# A nanobody against a bacterial MPN domain-containing protein

The surface this nanobody covered on its target, a bacterial MPN domain-containing protein, combined a glycine-rich stretch, a hydrophobic patch of isoleucine and leucine, and a C-terminal segment that mixed nonpolar and charged side chains. Every structure and binding effect described here was predicted by computation, not measured.

Target sequence: MNVRIPKDGNGRIEGGLDIARIMRKILLRQNKLHRKKEYFWTIGLSVKNDIEYIELLTIGVLNKNNVDPVEVFNFTVAKKCKRIILCHNHPSGDTTPSLPDKHITQKIKKGAEVLNIELLDHLIICEGKEFSSFAALKLL

Starting nanobody: QLQLVESGGGLVQAGGSMRLSCAASGSIIDSFMGWHRQAPGKQRELVAAIFNEAQFYDDSVKGRFTISRDNTKNTVYLQMNSLKVEDTAVYYCARLGFFSNDLDYWGQGTQVTVSS

This is the structural model for those sequences.
Amino acid sequence: MNVRIPKDGNGRIEGGLDIARIMRKILLRQNKLHRKKEYFWTIGLSVKNDIEYIELLTIGVLNKNNVDPVEVFNFTVAKKCKRIILCHNHPSGDTTPSLPDKHITQKIKKGAEVLNIELLDHLIICEGKEFSSFAALKLL
Amino acid sequence: QLQLVESGGGLVQAGGSMRLSCAASGSIIDSFMGWHRQAPGKQRELVAAIFNEAQFYDDSVKGRFTISRDNTKNTVYLQMNSLKVEDTAVYYCARLGFFSNDLDYWGQGTQVTVSS
Repeated sequence: MNVRIPKDGNGRIEGGLDIARIMRKILLRQNKLHRKKEYFWTIGLSVKNDIEYIELLTIGVLNKNNVDPVEVFNFTVAKKCKRIILCHNHPSGDTTPSLPDKHITQKIKKGAEVLNIELLDHLIICEGKEFSSFAALKLL
Repeated sequence: QLQLVESGGGLVQAGGSMRLSCAASGSIIDSFMGWHRQAPGKQRELVAAIFNEAQFYDDSVKGRFTISRDNTKNTVYLQMNSLKVEDTAVYYCARLGFFSNDLDYWGQGTQVTVSS
């Protein structure tokens, strides 16, 4: 599902902090009950770091059984985008990557390598200002 | 240019404790800060990282090491308890990049040696 990009978030992206802030705004558009769910998004970037699209892929607890790599890259390939970021939220507020988060990220990374798509990062957000970055944590 | 200077390393007996400090030349607010280590003949590995109040640890050090920060002193700390011989390494402070193609910034490192 294509997600409308916030108007104040369509400027130049200088790093993962900018993307985490944009994705937090999107999460906070949901009411309190819906923010208790896990959402999984893909973000396509141009070579100039402009956001080309944001796609919501799944709602529910992340694991390798409910995230299909084909679905991850479907919109990316259709848009001819070569650079992506993964993002999901933890309703608990604890942004520590879980073992399932690590497993699905490695699976998607292998698929990206085959397709010559650059996986720049995987971000974990919450309602608070905290987030984690797989790239910064050397988990990518 | 952000500069990072580590201190606090040295020789310690197994089971002992040690605290490392990393002084930054500028603000560390809104930055991922981390500690890496490199043992002889091994690749450098992330030990712990911190962003705001969120702390992250490698499984090998969970429960023994604590990362913390003091934003007013632009300083990051690594409290190391229950040290093992396997913790012997050069420890580096870093400001960690967010994207896979971003540059990390590194200190010069401080040696930690754990004797049995």

Numbering runs sequentially along each chain, not by an antibody scheme, and all substitutions are in the binder.

At the start, binder F32, F51 and F56 lay along the target's C-terminal segment, between F131 and L137. In CDR3, F98 and F99 covered the region around target G15 and G16. Salt bridges joined binder D30 to target R21 and binder D104 to target K138.

## CDR2 and CDR3 around the target's C-terminal segment

E53->N with D104->W was predicted to bind far worse than the start. E53 had only grazed target E130, but D104 had paired with target K138, a salt bridge that tryptophan cannot make. That was the likelier cost, although the mutant had no reliable pose to inspect.

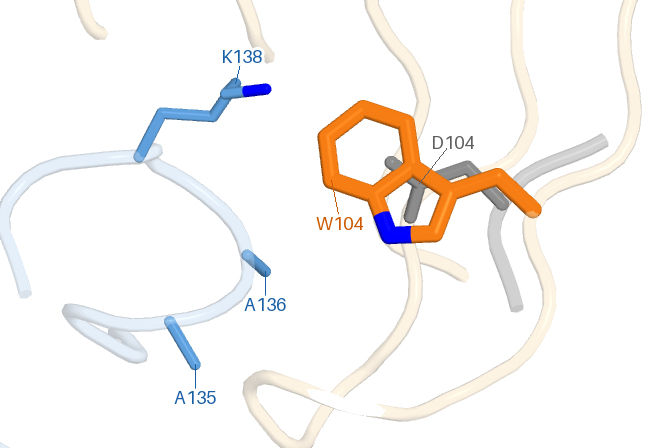
D104->W near target A135, A136 and K138, with the old side chain gray, the new one orange and target residues blue. Throughout, dashed lines are the polar contacts of just the one model drawn; the text counts only contacts that most of the models share.

F56->L with F99->I came out far behind the start in the prediction. F56 had rested on target T96, P97, S132 and L137, and F99 on target G15, I85 and L120. The smaller aliphatic side chains may have covered these patches poorly, but their placement was uncertain.

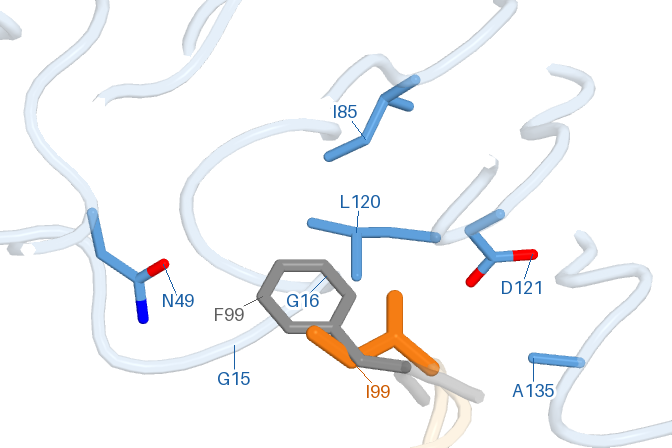
F99->I among target G15, I85 and L120.

F51->R with E53->K was predicted to bind better and became the best design so far. R51 still lay against target F131, K53 made no lasting contact, and binder D30 lost its salt bridge to target R21. The contacts did not explain the gain, though a more positive CDR2 plausibly suited the nearby target E130.

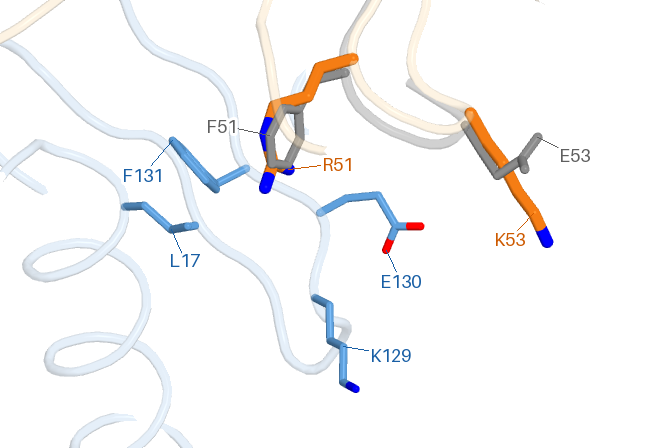
F51->R and E53->K beside target K129, E130 and F131.

G97->A with F99->L, added to that design, was less likely to bind, by the model. A97 formed a backbone hydrogen bond with target A136, but L99 kept only target G15 and I85, giving up I13, G16 and L120. Binder F98 also traded packing on target A136 for a hydrogen bond to target S133. The lost packing may have outweighed the new contacts.

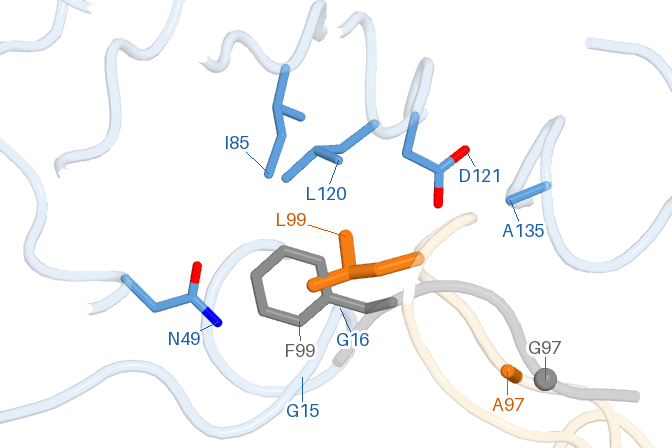
G97->A and F99->L near target G15, I85, L120 and A135.

## The aromatic residues of the three loops

A54->R with F56->Y was predicted to destabilize the complex greatly relative to the best design so far. A54 had made no steady contact, while F56 had lain on target T96, P97, S132 and L137. With no trustworthy pose, the bulky arginine and the added hydroxyl both remained suspects.

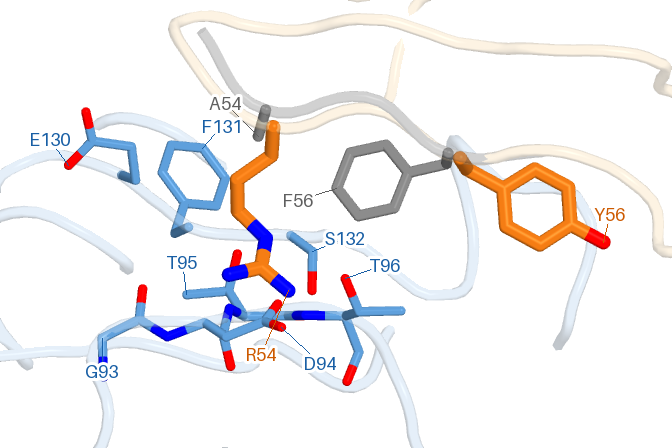
A54->R and F56->Y near target T96, E130 and S132.

The mutant carrying A54->R, F98->A and D102->R fell far behind in the prediction. Of the three original residues, only F98 had steadily touched the target, at G16, F131, S133, A135 and A136. Removing its ring may have mattered in this setting, but two new charges came with it.

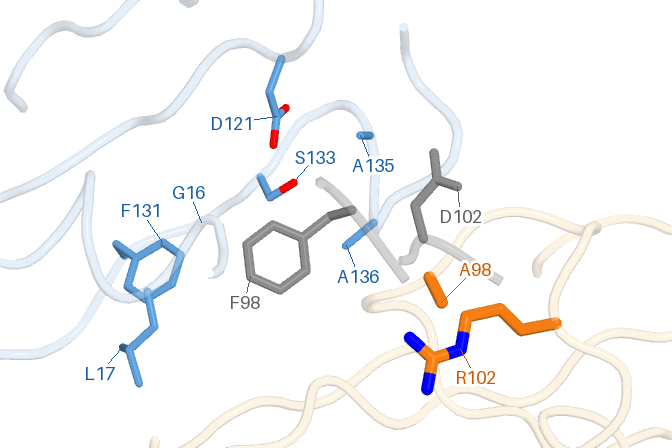
F98->A and D102->R with target G16, F131, S133 and A136.

F32->Y with F99->L was predicted to bind much worse and could not be placed with confidence. F32 had nestled against target F131, S132, S133 and A136, where an extra hydroxyl might lack room or a hydrogen-bonding partner. The leucine could also have contributed.

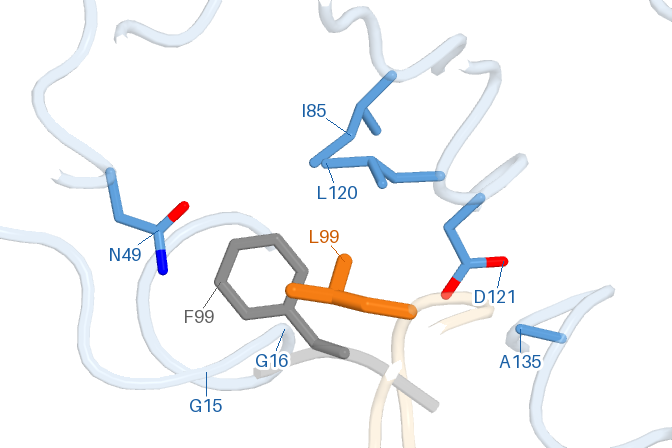
F99->L near target G15, G16, I85 and L120.

Combining F32->H, F99->L and S100->K made binding far less likely, by the model. S100 had no stable partner, whereas both phenylalanines had packed broadly. Histidine, smaller and more polar, may have suited the surface around target F131 poorly, but no dependable structure showed this.

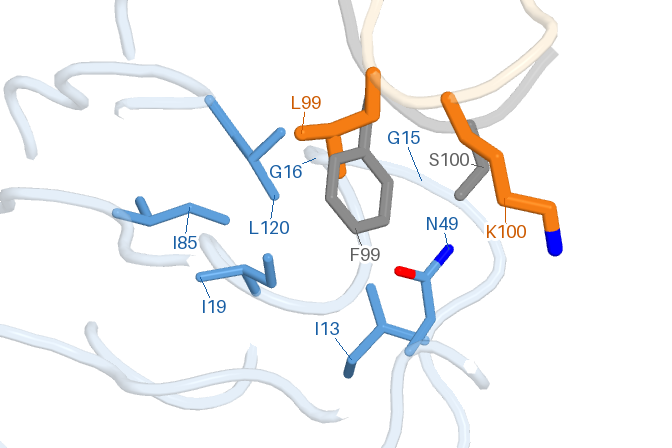
F99->L and S100->K near target I13, G15, I85 and L120.

F98->A with F99->L came out ahead in the prediction, and both substitutions were carried forward. A98 retained only target G16, while L99 touched target G15, G16, I85 and D121. Binder S100 and N101 now lay against target L120, with S100 hydrogen bonding to its backbone. Each substitution had appeared in losing mutants, so removing both rings together may have let the loop settle differently.

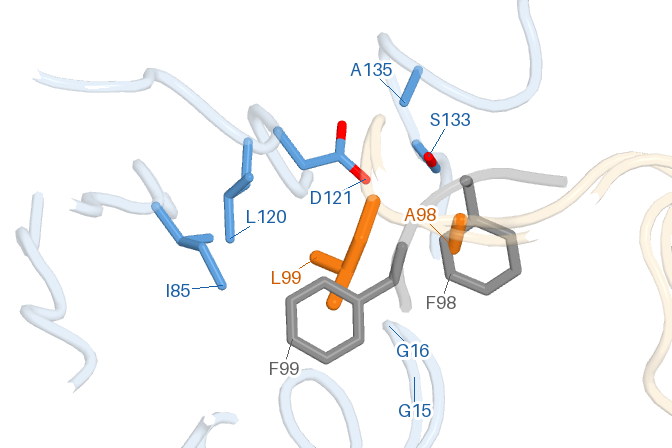
F98->A and F99->L among target G15, G16, I85, L120 and D121.

## The flanks of the CDR3 tip, with CDR2

A54->R with G97->A was predicted to bind worse than the new best design so far, and the nanobody moved to a different pose. A54 had brushed target E130, but R54 formed a salt bridge with target E71, lay on T58 and hydrogen bonded to the backbone of target L57 and N66. Binder position 97 left target A135 and A136 and only grazed target L56. The arginine may have favored a competing site.

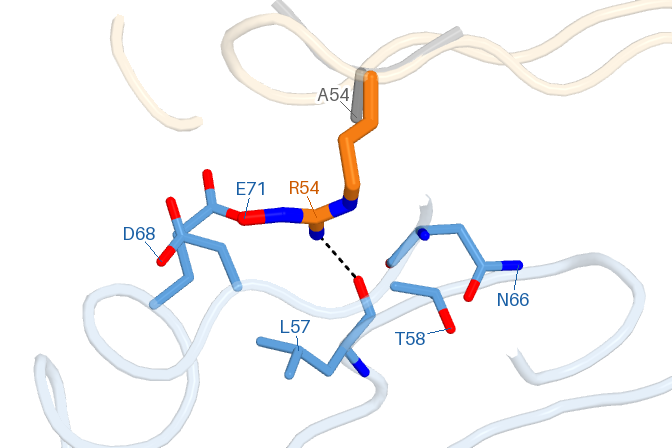
A54->R with target L57, T58, N66 and E71.

L96->M with D102->Y was predicted to destabilize the complex severely. L96 had leaned on target A136, and D102 had skimmed target E14, G15 and G16. A more flexible methionine or a bulky ring could have disturbed CDR3, but no clear pose emerged.

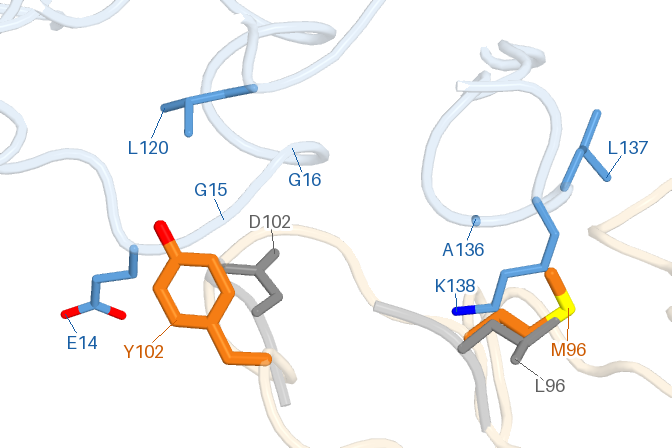
L96->M and D102->Y near target E14, G15, G16 and A136.

R51->Y with G97->V landed far behind in the prediction, without a reliable pose. R51 had hydrogen bonded to the backbone of target K129, paired with target E130 and rested on target F131. Tyrosine gave up the charge, while branched valine may have been too large where glycine had approached target A135 and A136.

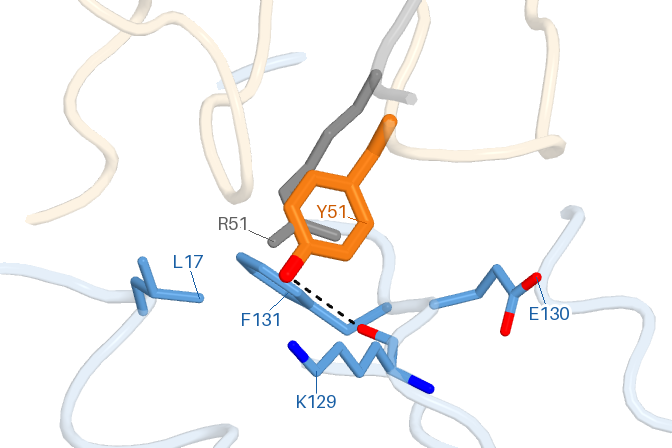
R51->Y beside target K129, E130 and F131.

F56->Y, G97->A and D102->R together were predicted to stabilize the complex, giving a new best design so far. Where D102 had hardly made contact, R102 hydrogen bonded to the backbone of target I13 and E14, a task suited to arginine's long reach and multiple donors. A97 made a backbone hydrogen bond with target A136, and framework H36 met target K138. Y56 kept only target L137 of its former partners, and L99 stopped packing against target D121. The new hydrogen bonds may have outweighed these losses, though no substitution was tested alone.

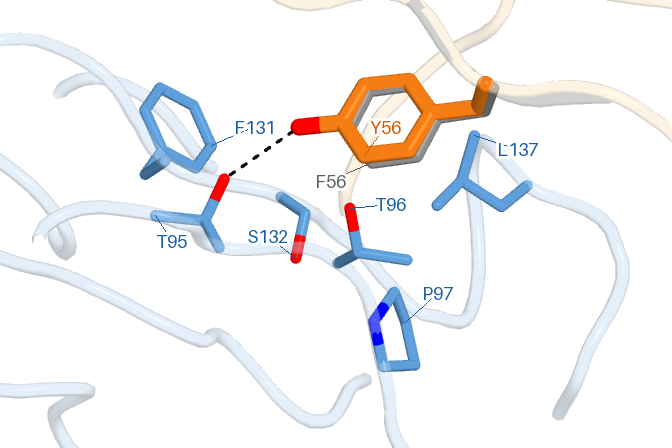
F56->Y near target T96, P97, S132 and L137.

## Binder position 102 and the target's glycine-rich stretch

R102->Y with D104->Y was far less likely to bind than that design, by the model. It removed both the arginine that bonded to target I13 and E14 and the aspartate paired with target K138. Either loss could explain the result, and the pose was too uncertain to tell.

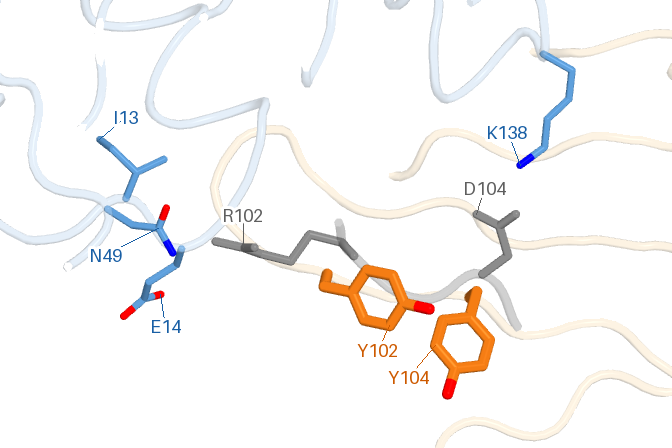
R102->Y and D104->Y near target I13, E14 and K138.

R51->Y with R102->M came out about level in the prediction and was not kept. Y51 lost the hydrogen bond to target K129 but lay against target E130 and F131, and M102 only brushed the region around target I13 and E14. Binder N52 gained a hydrogen bond to target E130, which may have helped compensate.

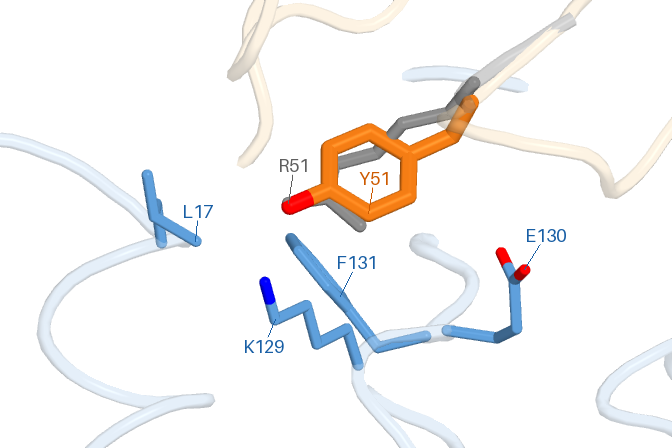
R51->Y with target L17, K129, E130 and F131.

R51->F, L99->S and R102->Y were together predicted to bind far worse, with no settled pose. L99 had covered target G15, G16 and I85, which a small polar serine would probably do poorly. Both arginines, with their hydrogen bonds to the target backbone, were removed as well.

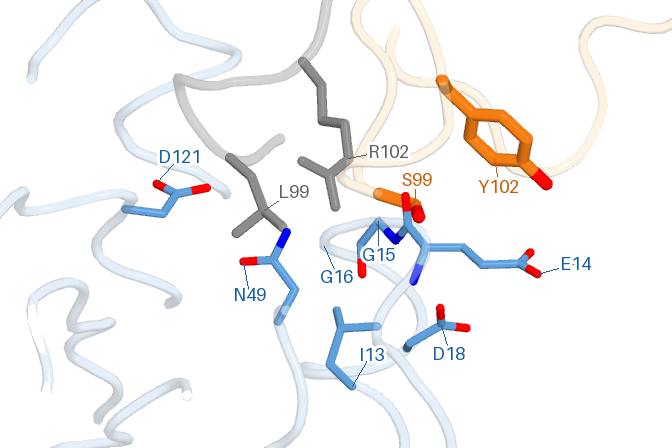
L99->S and R102->Y near target I13, E14, G15 and D121.

F32->R with R102->N dropped far behind in the prediction and gave no dependable structure. A charged side chain replaced the ring that had lain on target F131, S132, S133 and A136, and asparagine was perhaps too short to reach target I13 and E14.

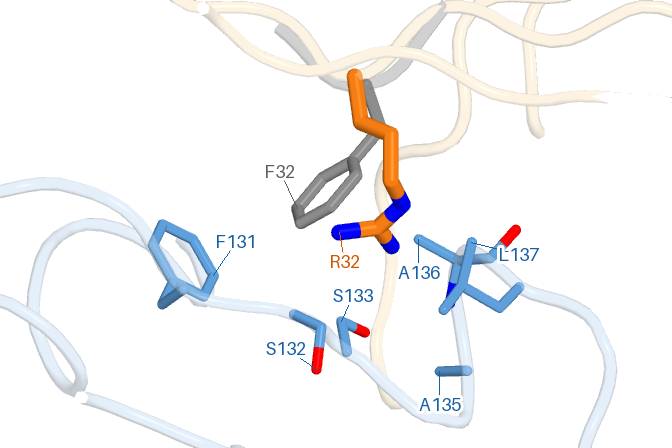
F32->R beside target F131, S132, S133 and A136.

## The whole interface

The best design overall carried F51->R, E53->K, F56->Y, G97->A, F98->A, F99->L and D102->R. It was predicted to bind far better than the start, with a confidently modelled interface.

Final nanobody: QLQLVESGGGLVQAGGSMRLSCAASGSIIDSFMGWHRQAPGKQRELVAAIRNKAQYYDDSVKGRFTISRDNTKNTVYLQMNSLKVEDTAVYYCARLAALSNRLDYWGQGTQVTVSS

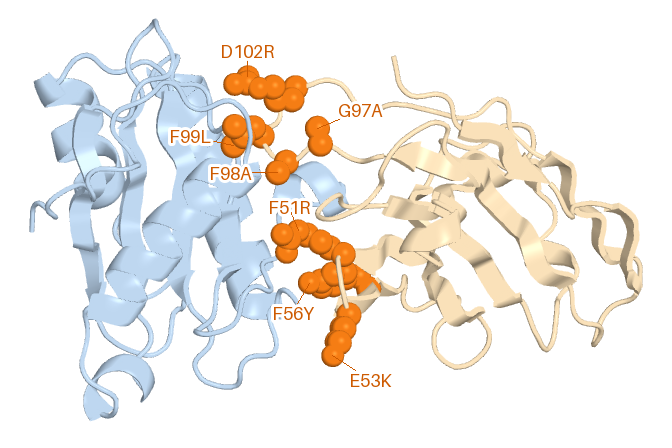
The final complex, with the target pale blue, the binder pale orange and the side chains that differ from the start as orange spheres.

Along the target's C-terminal segment, the predictions favored keeping binder F32 and L96 against target A136, an aromatic residue at binder 56 against target L137, and the acidic binder D104 opposite target K138. Binder 51 covered target F131 with either a ring or an arginine, and the positive pair R51 and K53 was preferred to the starting pair.

In CDR3, they favored alanines at 97 and 98, hydrophobic L99 against target I85, S100 and N101 against target L120, and hydrogen bonds to the target backbone. R102 supplied such bonds, although methionine there did about as well alongside Y51.

The changes to avoid, each seen only in combination, were replacing F32, putting a ring at 102 or 104, placing arginine at 54, and using valine at 97 or serine at 99. Context mattered, since five of the retained substitutions also appeared in losing mutants, so the predictions favored particular combinations of side chains.